The target is a DUF5069 domain-containing protein from Akkermansia.

Target sequence: MMEEDWNDTFYDLFREAVGRYHEGHRNVDGFFTDQEIIFLSSIGCRTRELFDFVETYARTGEPSPTTVLLMAAARRDFFLTVQHGQFYQGKPVIGYDLPGFGDELCGLPYLPRLIAKARAKLVGSMGDDIIYCCENDRRFFRDHGNIHPADFLRVVWAAGDSDPKVYDYVRQRTLSVSSAVPDNEQT

Starting minibinder: MDWVEYFLEKIRGHGLEDLADEVEEAYRESPDEIAAIDAVYRILVRYAEEHPEDRSFVLSVIRDYMNYV

Predicted starting complex, target first:
Amino acid sequence: MMEEDWNDTFYDLFREAVGRYHEGHRNVDGFFTDQEIIFLSSIGCRTRELFDFVETYARTGEPSPTTVLLMAAARRDFFLTVQHGQFYQGKPVIGYDLPGFGDELCGLPYLPRLIAKARAKLVGSMGDDIIYCCENDRRFFRDHGNIHPADFLRVVWAAGDSDPKVYDYVRQRTLSVSSAVPDNEQT
Amino acid sequence: MDWVEYFLEKIRGHGLEDLADEVEEAYRESPDEIAAIDAVYRILVRYAEEHPEDRSFVLSVIRDYMNYV
Repeated sequence: MMEEDWNDTFYDLFREAVGRYHEGHRNVDGFFTDQEIIFLSSIGCRTRELFDFVETYARTGEPSPTTVLLMAAARRDFFLTVQHGQFYQGKPVIGYDLPGFGDELCGLPYLPRLIAKARAKLVGSMGDDIIYCCENDRRFFRDHGNIHPADFLRVVWAAGDSDPKVYDYVRQRTLSVSSAVPDNEQT
Repeated sequence: MDWVEYFLEKIRGHGLEDLADEVEEAYRESPDEIAAIDAVYRILVRYAEEHPEDRSFVLSVIRDYMNYV
């Protein structure tokens, strides 16, 4: 017996939810059916998390449904393997407690804030006022070697509490794209 | 900066004049755009926590803000 792939279910739900948003359903409370909530819970996804991406995509076209799915996969893997299928029960991380927009890691602004958001996304501890992969996060990723947001989650996961390991990744991505070996000079 | 006027109009349109005044002051007192963005964000988050009956609206502002800035 083949079981249905969770990623097909998630993708279909995301597309359905975008349609609901366009039809005028703009309140996260009561947005998802009980069966949809049960499914999201099984993969470690809070309803607010999916709603936030539905809203962002509906309004701006970003992040793509495929990018949202890949981030959900990273969260689901963490949820099942590290948290043993049990949701975080502590105090949520709220935006007021995040590092500032201009705070630096190894001279790189914004990175401490981005790391804190990525950890909160992995753990499932984001408060209602935090979005991982917001416009500023996406700008950072574009400016630093076109880092994929889901790849960044897995880098942060692998780094544990070592912020310098995350910085090393960002630096290497930036150098691999920028000026070390310019494509134009190969003709 | 057009973003602050947009958000001030949204907040005032909802009737939260004290929040709007606090946001406007933080914007004007900030030394640069990054500091202004951070200061306004922190005000919005604190206000949502302190005012439960306005929390839903303020969270909608924060969400719009995170997509705008």

All structures and binding effects described here are computer predictions rather than measurements.

The first mutant is R63Y, on the binder's fourth helix. The arginine forms salt bridges with target D52 and E55 while lying against the like-charged R48. Predicted binding is weaker, and the tyrosine cannot be placed reliably. Losing the salt bridges or adding a rigid ring could be responsible.

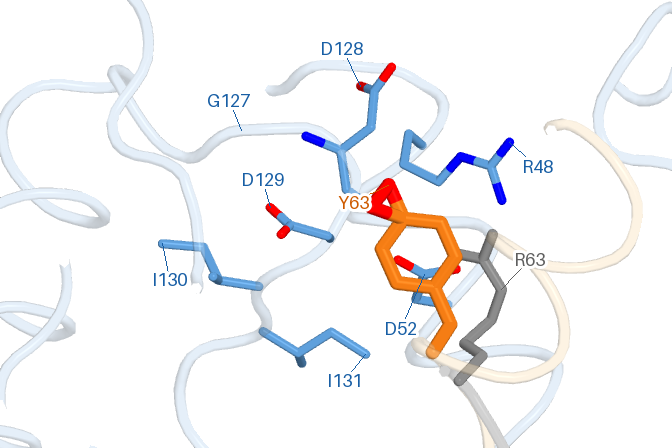
R63Y near target R48, D52 and I131, with the old side chain gray, the new one orange and target residues blue. In every panel, a dashed line is a polar contact in that particular model; only those that persist from model to model count as bonds in the text.

Next, R63A removes the same arginine, together with R42E on the third helix, where R42 hydrogen-bonds to the backbone of target Y96 and L98 and sits close to R113. The pair weakens predicted binding and leaves the pose uncertain. Neither new side chain can donate hydrogen bonds as arginine does, though their effects cannot be separated.

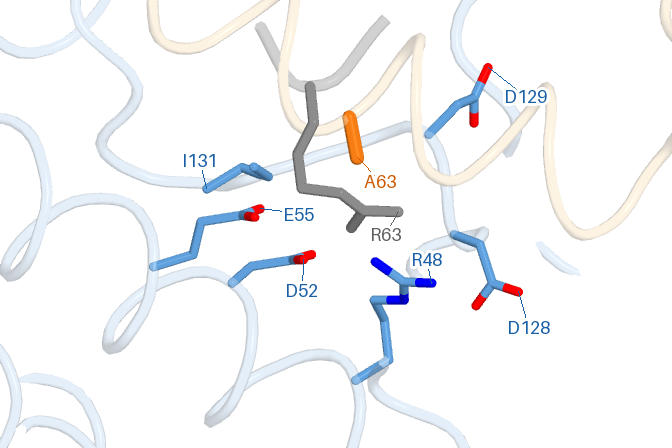
R63A with target R48, D52, E55 and I131.

I37Y changes a third-helix isoleucine that rests against F101 in a target loop. Binding is predicted to be weaker. There is no dependable geometry for the tyrosine, but it may be too bulky for the space beside F101.

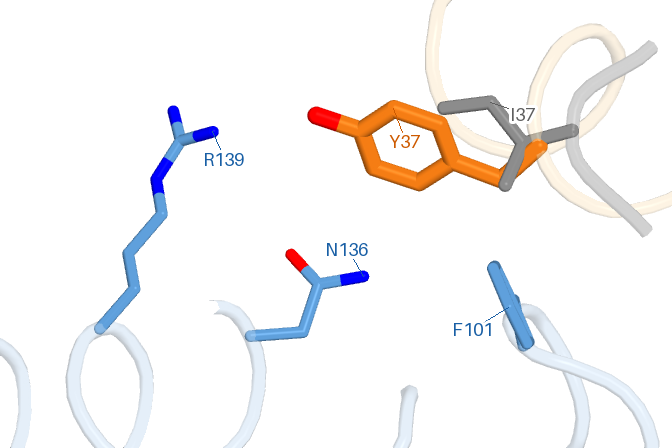
I37Y with target F101, N136 and R139.

R42S alone replaces the arginine that reaches the backbone of target Y96 and L98. Again predicted binding is weaker, with no settled pose. Serine is probably too short to reach those carbonyls, and relief from the positive charge near target R113 does not seem to compensate.

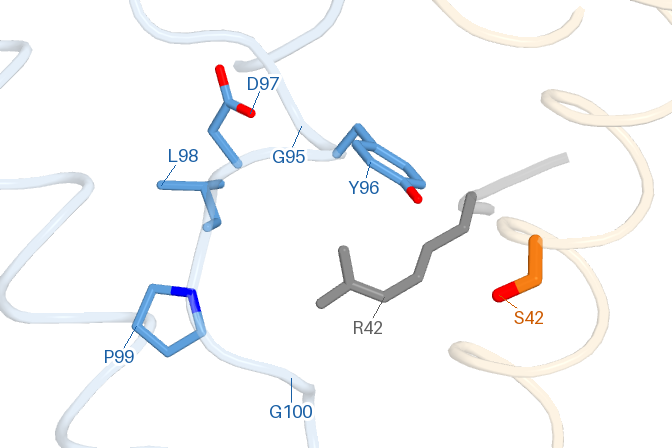
R42S beside the target segment from G95 to G100.

Y41F comes with D64N. The binder's Y41 lies against target G95, F101 and R113 and hydrogen-bonds to the D129 backbone, while its D64 pairs with target R59. This mutant has weaker predicted binding and an unreliable placement. Both substitutions preserve shape but remove a polar feature, a hydroxyl or a charge, and either loss might matter.

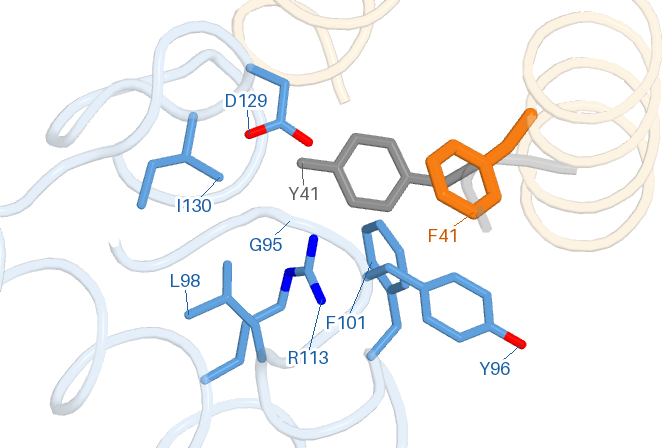
Y41F with target G95, F101, R113 and D129.

Y41S, on its own, keeps a hydroxyl but removes the ring that touches target G95, F101 and R113. Predicted binding comes out weaker. The pose is uncertain, but serine presumably can neither fill the ring's space nor carry its hydroxyl as far.

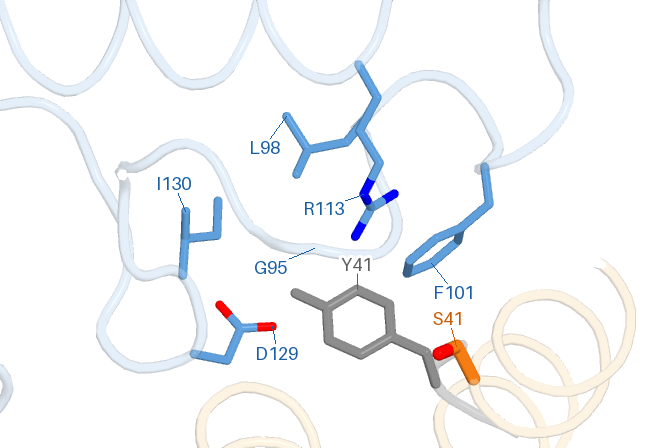
Y41S with target G95, F101, R113 and D129.

L59R and M66E put charges on the fourth helix, where the binder's L59 touches target D128 and its M66 touches D129 and I131. Predicted binding is essentially unchanged, so the starting design remains the incumbent. No trustworthy pose emerges to show whether both substitutions are neutral or one offsets the other.

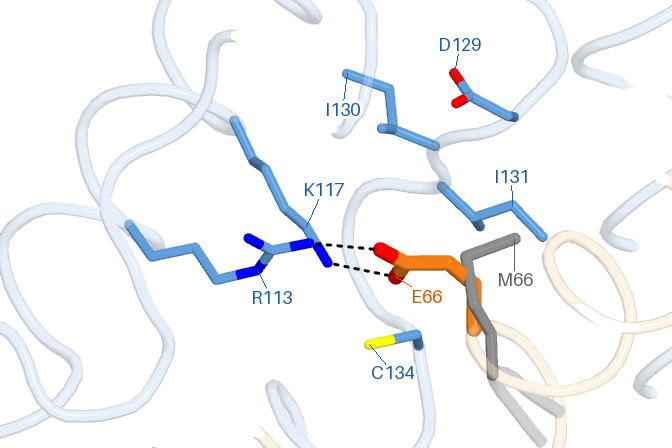
M66E with target R113, K117, D129 and I131.

D38W enlarges a third-helix residue that lies against target F101, and M66V shortens the methionine beside D129 and I131. The result is weaker predicted binding, without a well-defined complex. Tryptophan could crowd the loop, or valine, which also suits helices poorly, could fall short of the target.

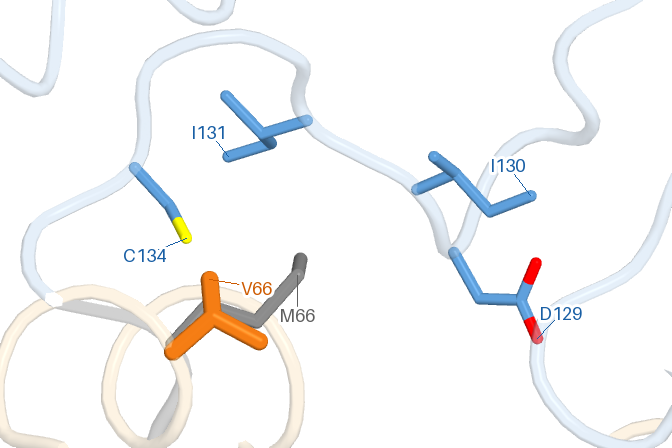
M66V, overlaid on the earlier design's pose, with target D129, I130, I131 and C134.

M66L revisits the methionine at target D129 and I131, this time with Y68R, which replaces a nearby tyrosine that has no lasting target contact. Predicted binding is much stronger, and this mutant becomes the incumbent. L66 nestles against target I130 and I131, and its backbone hydrogen-bonds to that of E135. R68 only grazes E135, while the binder's R63 now also reaches I131. A better fit of leucine against the isoleucines is plausible, but the gain belongs to the pair.

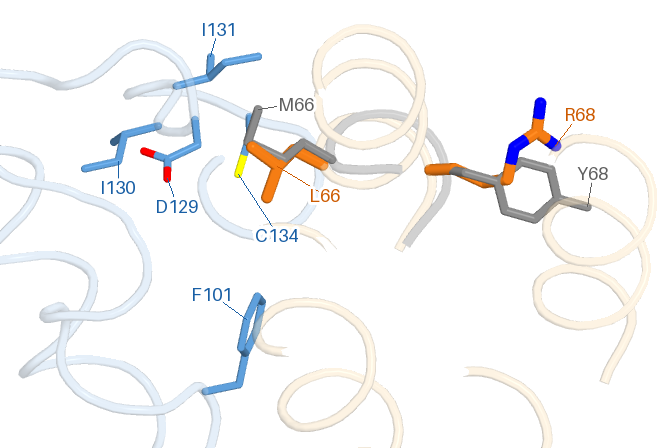
M66L and Y68R with target F101, I130, I131 and C134.

On this new background, D38F replaces the aspartate that now touches target G100 and F101. Predicted binding is far weaker, and the phenylalanine has no reliable position. Taken with the earlier tryptophan mutant, this suggests that the loop leaves little room for a ring at 38.

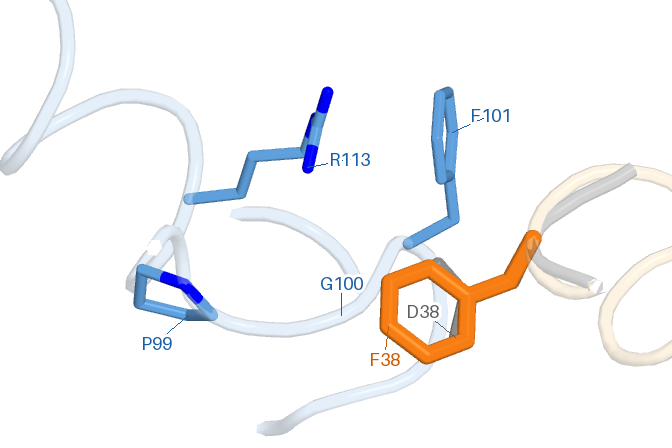
D38F, overlaid on the earlier design's pose, with target P99, G100, F101 and R113.

I37W is paired with V69D. The isoleucine contacts target F101, and the binder's terminal valine hydrogen-bonds through its backbone to target R139. Together they make predicted binding much weaker and the pose doubtful. Crowding by tryptophan would agree with I37Y, although an extra negative charge near target E135 could also contribute.

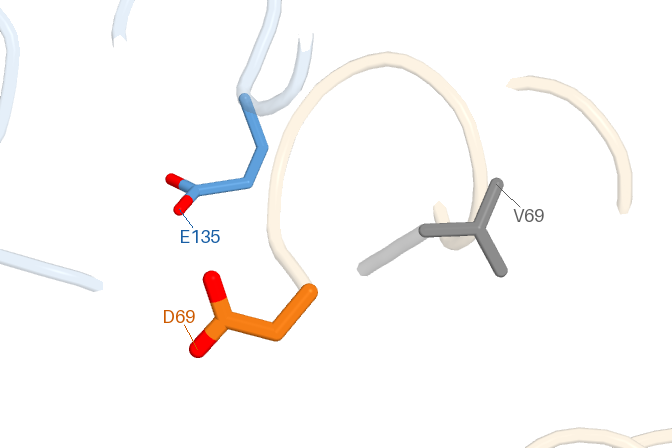
V69D, overlaid on the earlier design's pose, with target E135.

R63A returns, now with R68M. In the incumbent, R63 pairs with target E55, touches I131 and remains near R48, while R68 brushes E135. Predicted binding is far weaker here too. With no dependable structure, one can only infer that alanine leaves a polar site unfilled or that R68 matters more than its light contact suggests.

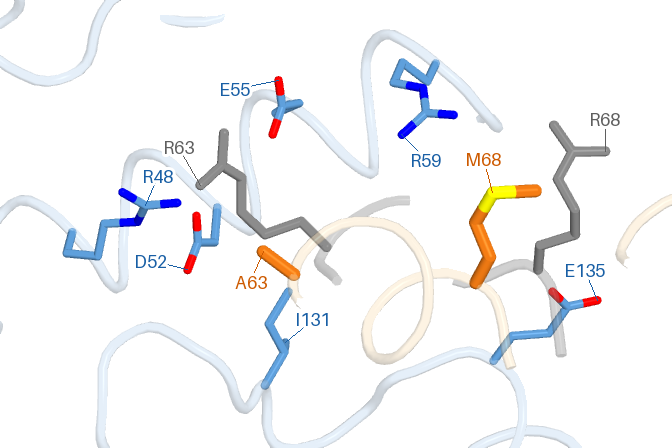
R63A and R68M with target D52, E55, R59, I131 and E135.

H14N changes a first-helix histidine with no persistent target contact, and L66E replaces the leucine against target I130 and I131. Predicted binding is stronger, and both substitutions pass into the incumbent. N14 still makes no steady contact, but E66 forms salt bridges with target R113 and K117, lies against C134 and hydrogen-bonds through its backbone to N136. The binder's Y41 trades its bond to the D129 backbone for one to R113, its N67 bonds to the E135 backbone, and its I34 leaves F101.

Charge pairing at 66 is the likeliest explanation, although H14N is not tested separately. Glutamate here gave no net gain earlier, alongside L59R and before Y68R, so its value may depend on the surrounding sequence.

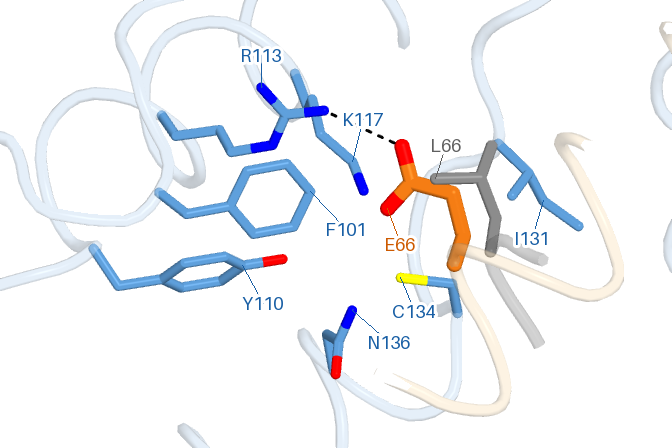
L66E with target R113, K117, C134 and N136.

L59I alters the binder leucine against target D128 and D129, while Y65G removes a fourth-helix tyrosine that only skims F101 and N136. This mutant's predicted binding is much weaker. I59 keeps the leucine's partners, and G65 has no steady ones. The binder's I34 returns to F101 and its D64 pairs with target R59, but Y41 loses its hold on G95 and R113. Glycine may loosen the helix and remove support for Y41, though a cost from isoleucine cannot be excluded.

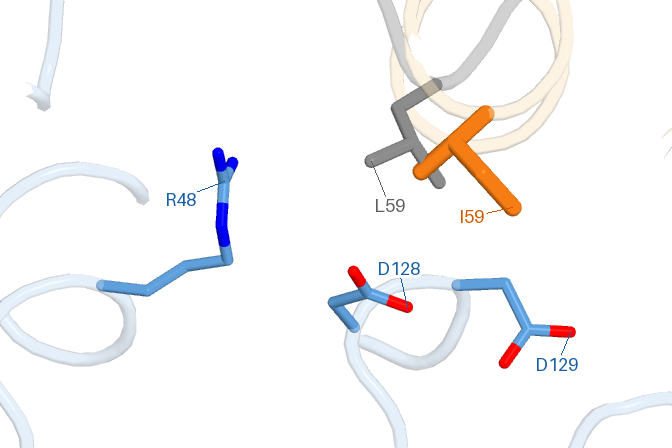
L59I with target R48, D128 and D129.

R63N puts a shorter, neutral side chain in place of the arginine that pairs with target D52 and E55 close to R48. Predicted binding is far stronger, and the substitution is kept. N63 hydrogen-bonds to target T56, R59 and the D52 backbone, and fits against E55 and I131. The binder's S60 now bonds to E55, its N67 reaches C134, and its I34 is back on F101.

This patch mixes acidic and basic residues, and an amide can both donate and accept hydrogen bonds there without repelling R48 or R59. Simply removing the charge seems insufficient, since the tyrosine and alanine mutants all had weaker predicted binding, albeit on earlier backgrounds.

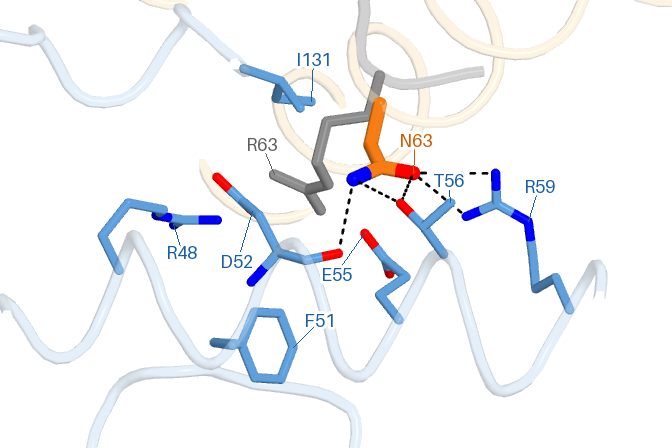
R63N with target R48, D52, E55, T56, R59 and I131.

That mutant is the best of the run, with a confidently modelled interface and much stronger predicted binding than the start. It carries H14N, R63N, M66E (by way of leucine) and Y68R.

Final minibinder: MDWVEYFLEKIRGNGLEDLADEVEEAYRESPDEIAAIDAVYRILVRYAEEHPEDRSFVLSVINDYENRV

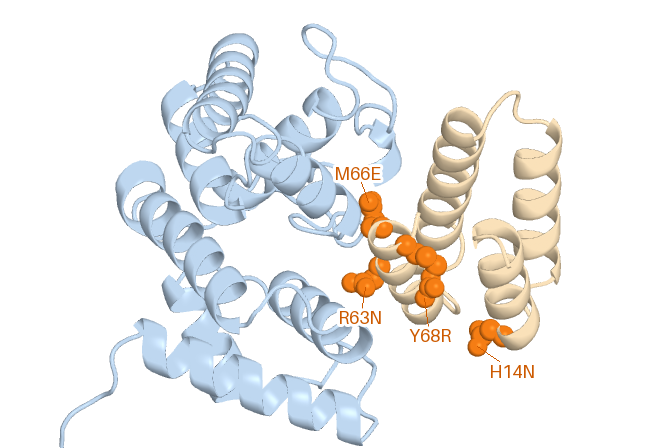
The final complex, with the target pale blue, the binder pale orange and side chains that differ from the start as orange spheres.

The predictions favor a binder that meets this target with two helices. On the third helix, I34, I37 and D38 gather around target F101, and aromatic replacements at 37 and 38 are best avoided. Position 41 favors tyrosine, with its ring against target G95 and F101 and its hydroxyl available to R113. Position 42 favors a long hydrogen-bond donor such as arginine to reach the Y96 backbone.

On the fourth helix, the predictions favor a compact, neutral amide at 63, rather than arginine, tyrosine or alanine, facing target D52, T56 and R59. At 66 they favor glutamate reaching R113 and K117, with leucine against I130 and I131 as an alternative, though both were judged only alongside other substitutions. The binder's R55 and L59 at target D128, and its N67 at T56 and R138, complete the main contacts, with their individual importance untested. Y65 and R68 are worth retaining despite their light contacts, since the paired mutants that removed them had far weaker predicted binding.